# Shaping a minibinder for major capsid protein 1

This site on major capsid protein 1 of Acidianus filamentous virus 1 poses a problem of mixed chemistry. Its helices display aliphatic and aromatic side chains among acids and bases, so a binder has to cover greasy surface without stranding nearby charges. The starting point is a three-helix minibinder of 71 residues. All structures and binding effects here are predictions from modelled interfaces, not measurements.

Target sequence: MAKLNRKLRQDSTDRYKTKLYLWRNLGGLIPEDMAISVTESITADWKQYNDMMSKVRNETLDILKTNKVATEDYIGYIAFAEELAHQVWKNKNSSPDPNTANEASKTDLESKYSDVYGLDVTVLDAIYNAVIPIIMGGGS

Starting binder: SKEEKENNEALFLMAEEIIRRLRLIIAKSGRPPTLKQVVKTMLDVRDEATDGMPPARRRRVHEQFLEVVQV

The predicted pose of the binder on its target:
Amino acid sequence: MAKLNRKLRQDSTDRYKTKLYLWRNLGGLIPEDMAISVTESITADWKQYNDMMSKVRNETLDILKTNKVATEDYIGYIAFAEELAHQVWKNKNSSPDPNTANEASKTDLESKYSDVYGLDVTVLDAIYNAVIPIIMGGGS
Amino acid sequence: SKEEKENNEALFLMAEEIIRRLRLIIAKSGRPPTLKQVVKTMLDVRDEATDGMPPARRRRVHEQFLEVVQV
């Protein structure tokens, strides 16, 4: 207990040191009154990302149940869905042509999860088709 | 844990890279960065650093990153 508690406390201390480093160095680079807005913007981004990922996981579980996927394969399909959702989110925010980038991500990830992990491409396609409107549609 | 230590090291490298990029923006423009530039820089560095991580680890690092970037 004491060793575990000390380790957990040390990990939190390391992140606090990183926070201090970051904000001390930002103090000379950005207007002082911008800090709250930066915090609010990054917090809003994280919340949006986290909410989208929760929707992706829930929709994936529904697809797996509907397709009667074996429970031992759930971990693989959920990993595919989360990895795909992350790439689609990145493409939406960073790519000049997100639709083309999404198709490339689809091809790459479906090949990986079908060829390496033996997952059913039909189920992977269903997951892709559910993920896209969650992230790209801006709704729900 | 070994993962927590690696995550903390990655977070510090992210902080260094954020500062480096913002200094370059200032040097090239001669002006303080805009809110959009600062936010984009932070999110880009986070996303690039977490690219290739397993999804569960990426989620944890995103949460830890939020902790670091809150003023």

Each variant adds mutations to the running best, which at first is the starting binder.

## K5M and P55L

Binder Lys5, in helix 1, grazes target Lys7, while Pro55, in helix 3, rests against target Glu82 and Glu83. Modelling suggests that with K5M and P55L the binder roughly retains its affinity, and neither is kept. Met5 has no lasting partner, and Leu55 lies against target Glu82 and His86, apparently an even trade.

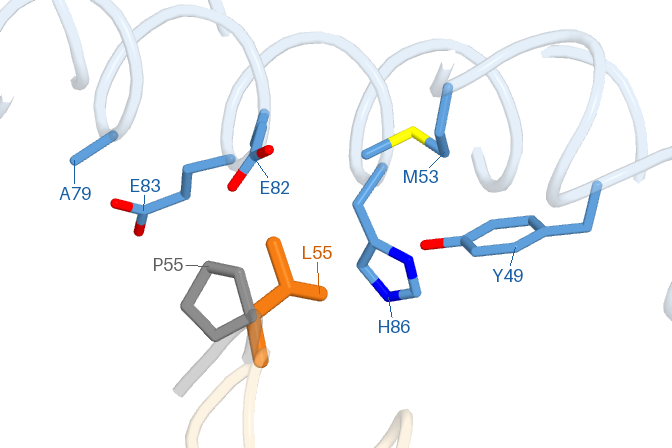
P55L near target Glu82, Glu83 and His86, with the old side chain gray, the new one orange and target residues blue. Throughout, dashed lines are the polar contacts of just the one model drawn; the discussion ignores those that don't recur across predictions.

## H62F

Binder His62, in helix 3, sits against target Tyr49. H62F is predicted to make the binder more potent, and this variant becomes the running best. Phe62 reaches target Trp46 as well as Tyr49. A nonpolar ring probably suits these aromatic neighbours better than the polar imidazole does.

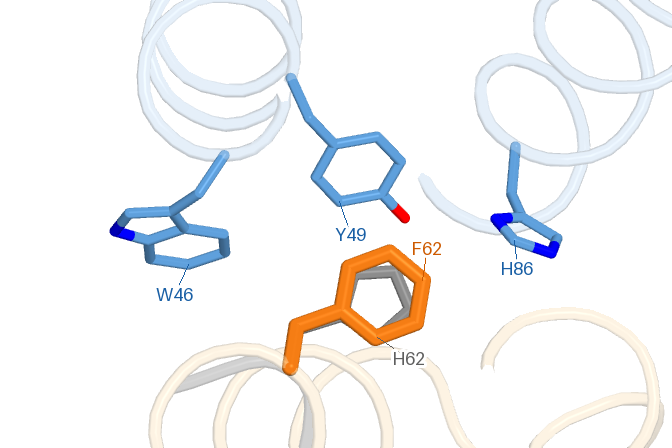
H62F beside target Trp46, Tyr49 and His86.

## R59F and L66F

In binder helix 3, Arg59 pairs with target Glu82 but lies near the like-charged target Arg57, and Leu66 touches target Ile42, Thr43 and Trp46. Together, R59F and L66F are computed to favor binding, and both are carried forward.

Phe59 spreads across target Trp46, Tyr49, Asn50, Met53 and Arg57, while Phe66 keeps Thr43 and Trp46. Broader packing and relief of charge repulsion plausibly outweigh the lost salt bridge, though neither mutation can be credited alone.

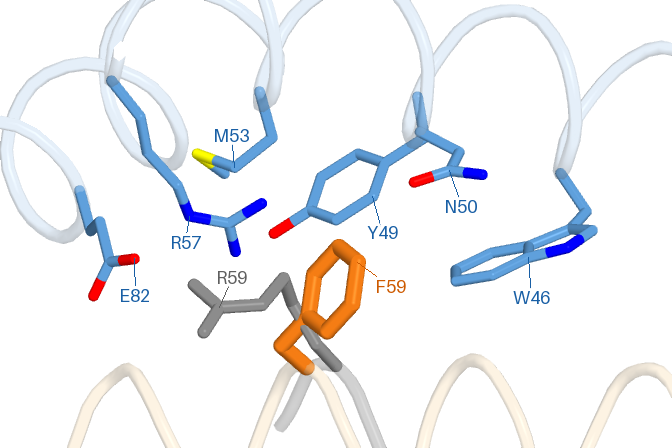
R59F among target Trp46, Tyr49, Asn50, Met53, Arg57 and Glu82.

## P55Q and R58G

Binder Pro55 contacts target Glu82 and Glu83, and Arg58, a turn along, lies against target His86 and hydrogen-bonds to it. Modelling suggests that P55Q with R58G costs a great deal of affinity, so both are dropped. Neither new residue holds a steady contact. Lost packing is a likely cause, and glycine may also loosen the helix.

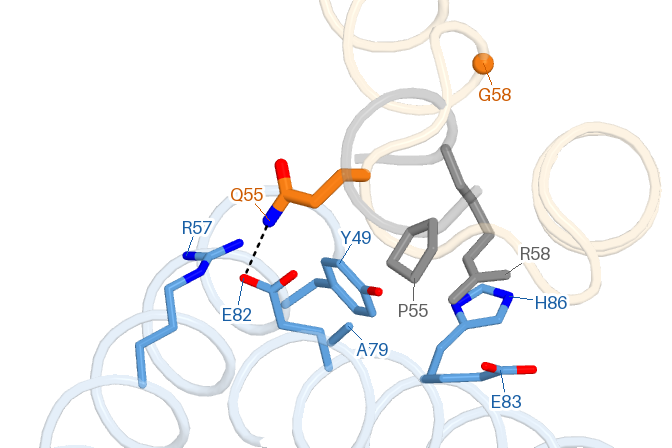
P55Q and R58G near target Glu82, Glu83 and His86.

## D51E

Asp51, in the binder loop before helix 3, forms a salt bridge with target Lys90. D51E is expected to leave the binder about equally potent, and the running best stands. Glu51 makes the same bridge, suggesting that the loop accommodates either length of acid.

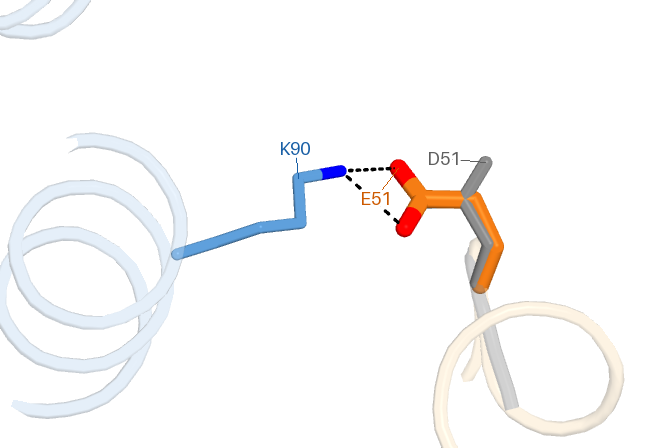
D51E beside target Lys90.

## F59W

Binder Phe59 covers target Trp46, Tyr49, Asn50, Met53 and Arg57. F59W is predicted to be unfavorable for binding and is not kept. Trp59 retains these partners except Arg57, and contacts shift near the binder's C-terminus, where Val69 leaves target Leu22. The bulkier indole may nudge helix 3 out of its preferred position.

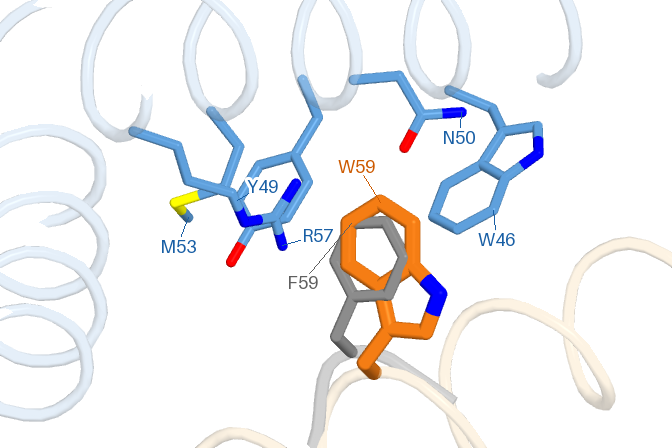
F59W among target Trp46, Tyr49, Asn50, Met53 and Arg57.

## L35M and V71L

Binder Leu35, in helix 2, touches target Met34, Ser37 and Val38. The terminal Val71 meets target Trp23 and Ala35, with a backbone hydrogen bond to Thr39. With L35M and V71L, modelled affinity is little changed, and neither is adopted.

Met35 keeps the same neighbours, while Leu71 adds target Ile36 and loses the hydrogen bond. The binder's salt bridge to target Lys90 also disappears, so gains and losses may cancel.

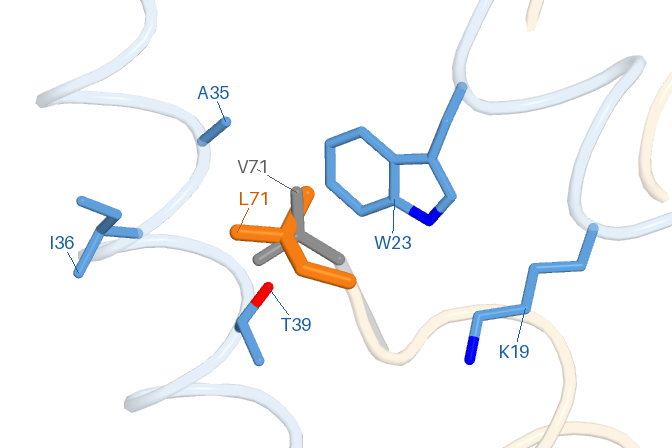
V71L near target Trp23, Ala35, Ile36 and Thr39.

## V71I

V71I enlarges the binder's last residue, which contacts target Trp23, Ala35 and Thr39. Predicted potency roughly matches the running best, so valine stays. Ile71 adds packing against target Ile36 and Thr39 but lacks the backbone hydrogen bond, and the extra carbon seems to bring no net benefit.

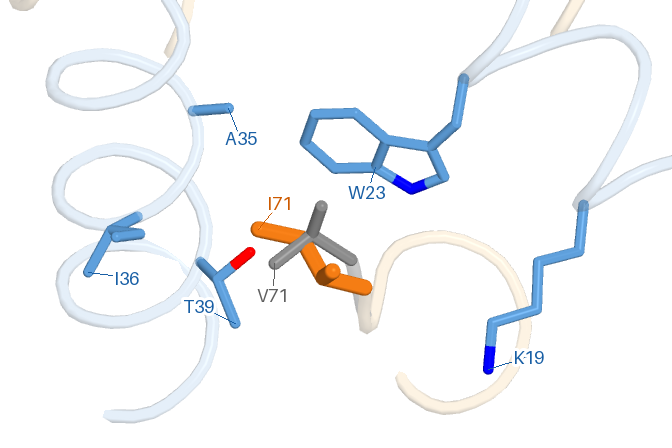
V71I near target Trp23, Ala35, Ile36 and Thr39.

## A56H

Binder Ala56, early in helix 3, only brushes target Glu82. A56H is computed to be about neutral for binding and is left out. His56 makes the same glancing contact, probably because this position lies at the margin of the interface.

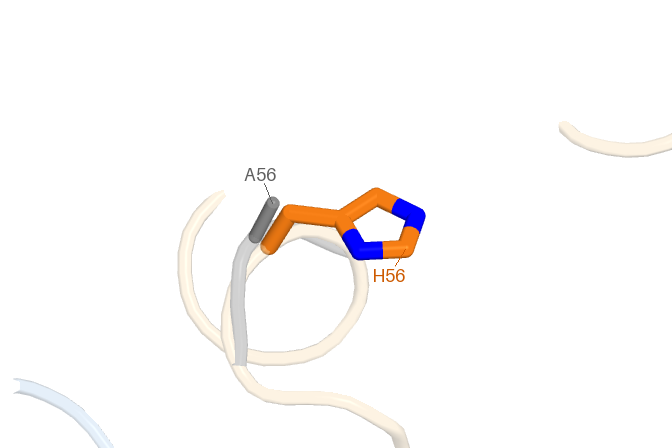
A56H, with no target residue close enough to be drawn.

## F62T and F66I

Binder Phe62 nestles against target Trp46, Tyr49 and His86 in the running best, and Phe66 against target Thr43 and Trp46. Modelling suggests a large loss of affinity upon F62T and F66I, and both rings stay. Thr62 reaches only Trp46, while Ile66 touches target Ile42 and Trp46. Reduced aromatic packing is the likely cause, but this pair cannot apportion the loss.

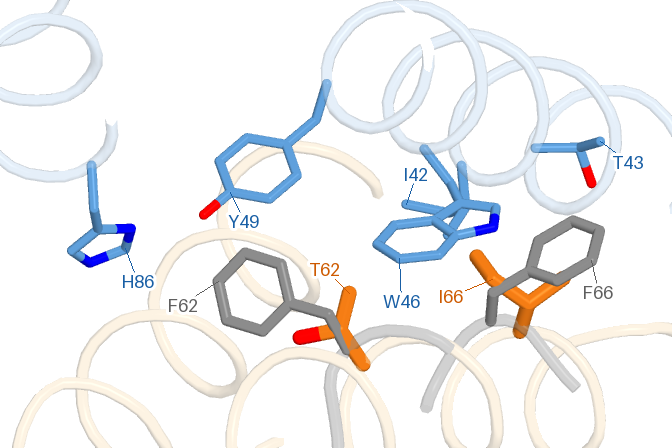
F62T and F66I beside target Ile42, Thr43, Trp46, Tyr49 and His86.

## F62E and V68L

Binder Phe62 faces target Trp46, Tyr49 and His86, while Val68, late in helix 3, touches target Arg15, Thr18 and Lys19. F62E with V68L is predicted to render the binder less potent, and the pair is discarded.

Glu62 retains only Trp46. Leu68 exchanges target Arg15 for Leu22 and gains a backbone hydrogen bond to target Trp23, which apparently fails to make up for the missing ring.

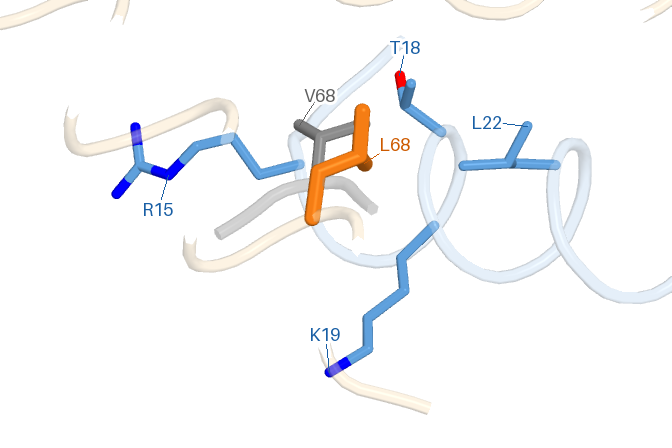
V68L near target Arg15, Thr18, Lys19 and Leu22.

## F62T

Here F62T alone replaces the binder ring that meets target Trp46, Tyr49 and His86. The mutation is computed to be strongly unfavorable and is not kept. Thr62 again touches only Trp46, so a large loss does not require F66I. Threonine is probably too short to span the patch, and its branching also suits helices poorly.

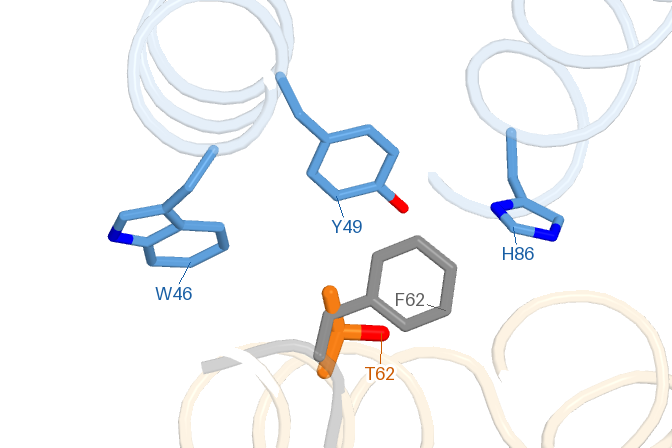
F62T beside target Trp46, Tyr49 and His86.

## F59K and V71Q

Binder Phe59 lies along the target helix from Trp46 to Arg57, and Val71 contacts target Trp23, Ala35 and Thr39. Upon F59K and V71Q, modelled affinity falls sharply, and the running best is unchanged.

Lys59 finds no stable partner, and Gln71 keeps only Trp23. Lysine lacks the ring's flat face and may be repelled by target Arg57, although the terminal mutation could contribute too.

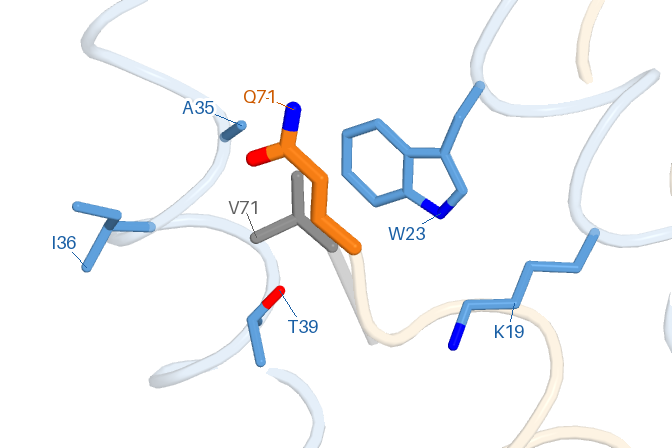
V71Q near target Trp23, Ala35, Ile36 and Thr39.

## R58N

Binder Arg58 engages target His86 through packing and a hydrogen bond. R58N is expected to make the binder less potent, so arginine remains. Asn58 preserves both interactions, so its own contacts do not explain the result. The cost may lie nearby, where binder Asp51 loses target Lys90 and binder Phe59 loses target Arg57.

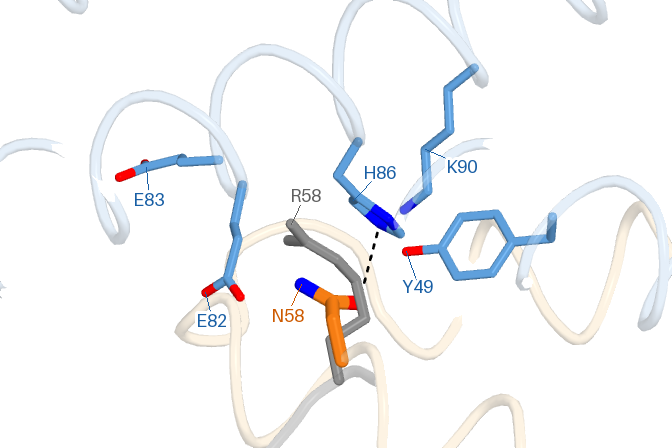
R58N near target Glu82, Glu83, His86 and Lys90.

## A15E and E67G

Binder Ala15, in helix 1, tucks against target Tyr21 and Leu22, and Glu67, in helix 3, forms a salt bridge with target Arg15. A15E with E67G is predicted to be highly unfavorable, and neither is retained.

Glu15 only skims target Asn25, Gly67 has no steady partner, and binder Gln64 also leaves target Arg15. Crowding a charge into a snug nonpolar spot and removing a salt bridge could each be responsible.

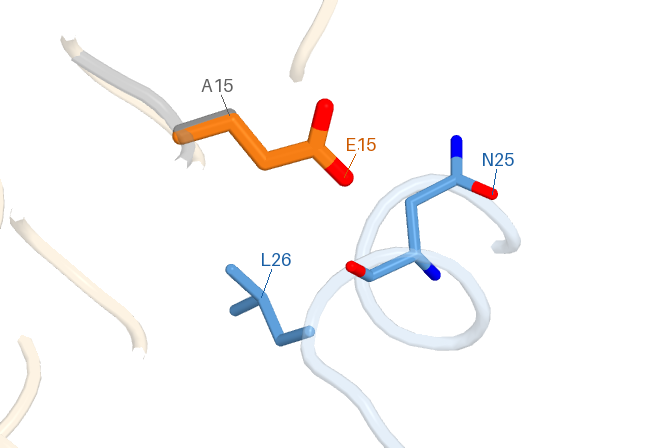
A15E near target Asn25 and Leu26, with the old binder laid onto the new pose.

## V71P

Binder Val71 rests on target Trp23 and Ala35 and makes a backbone hydrogen bond to Thr39. Modelling suggests that affinity is about the same after V71P, which is not adopted. Pro71 lies against Trp23 and Thr39 without that bond. At the chain's end, proline presumably has no helix to disrupt.

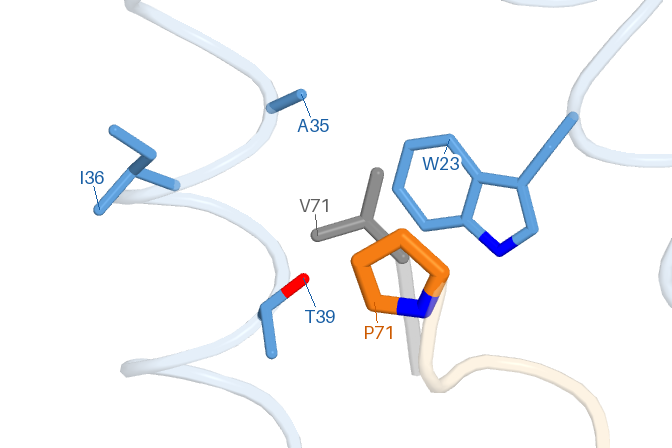
V71P near target Trp23, Ala35, Ile36 and Thr39.

## R58E

R58E reverses the charge of the binder residue that leans on and hydrogen-bonds to target His86. It is predicted to render the binder far less potent and is rejected. The variant cannot be placed reliably on the target, so its contacts are unknown. Repulsion from nearby target Glu82 is one possible explanation.

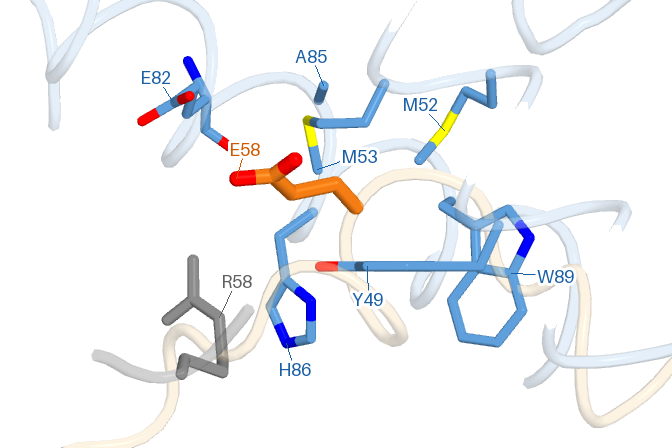
R58E laid onto the earlier design's pose, near target Tyr49, Glu82, His86 and Trp89.

## F62E

F62E alone puts an acid where the binder's ring meets target Trp46, Tyr49 and His86. It is computed to be unfavorable for binding, and Phe62 stays. Glu62 touches only Trp46, and binder Phe59 slips off target Arg57.

Lost aromatic packing again seems responsible. The contacts do not explain why the penalty is milder than with threonine, though glutamate's greater ease in helices may help.

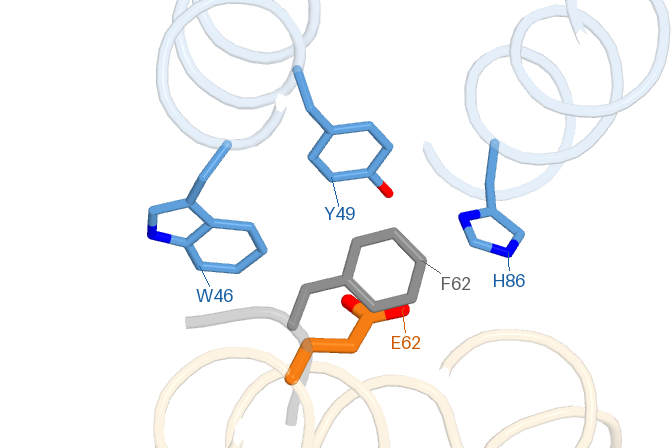
F62E beside target Trp46, Tyr49 and His86.

## The resulting design

The overall best carries H62F, R59F and L66F, and is predicted to bind far better than the starting binder, with a confidently modelled interface.

Final binder: SKEEKENNEALFLMAEEIIRRLRLIIAKSGRPPTLKQVVKTMLDVRDEATDGMPPARRFRVFEQFFEVVQV

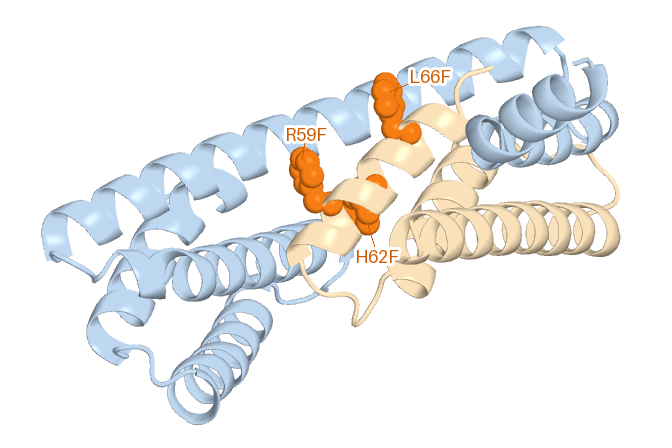
The final complex, with the target pale blue, the binder pale orange and the side chains changed by R59F, H62F and L66F as orange spheres.

## What this target wants from a binder

The predictions favor phenylalanines at binder positions 59, 62 and 66, on successive turns of helix 3, covering the surface around target Trp46 and Tyr49. The evidence is clearest at 62, where phenylalanine outperforms histidine, glutamate and threonine. At 59 it outperforms the larger tryptophan, while position 66 is never tested alone.

Beside this stripe, the predictions favor binder Arg58 against target His86, and either acid at binder position 51 opposite target Lys90. Helices 1 and 2 supply further nonpolar contacts, mostly untested, including binder Ala15 and Ile19 on target Leu22, and binder Met42 on target Val38 and Ile42. Modelled salt bridges join binder Glu4 and Glu67 to target Arg15, and binder Arg46 to target Asp45.

Little predicted affinity is gained from histidine at binder position 56 or from other nonpolar residues at 71. The changes to avoid are small or charged residues at 62, tryptophan at 59, and asparagine or especially glutamate at 58. On the weaker evidence of paired mutations, the predictions also argue against lysine at 59, an acid at 15, and glycine at 58 or 67.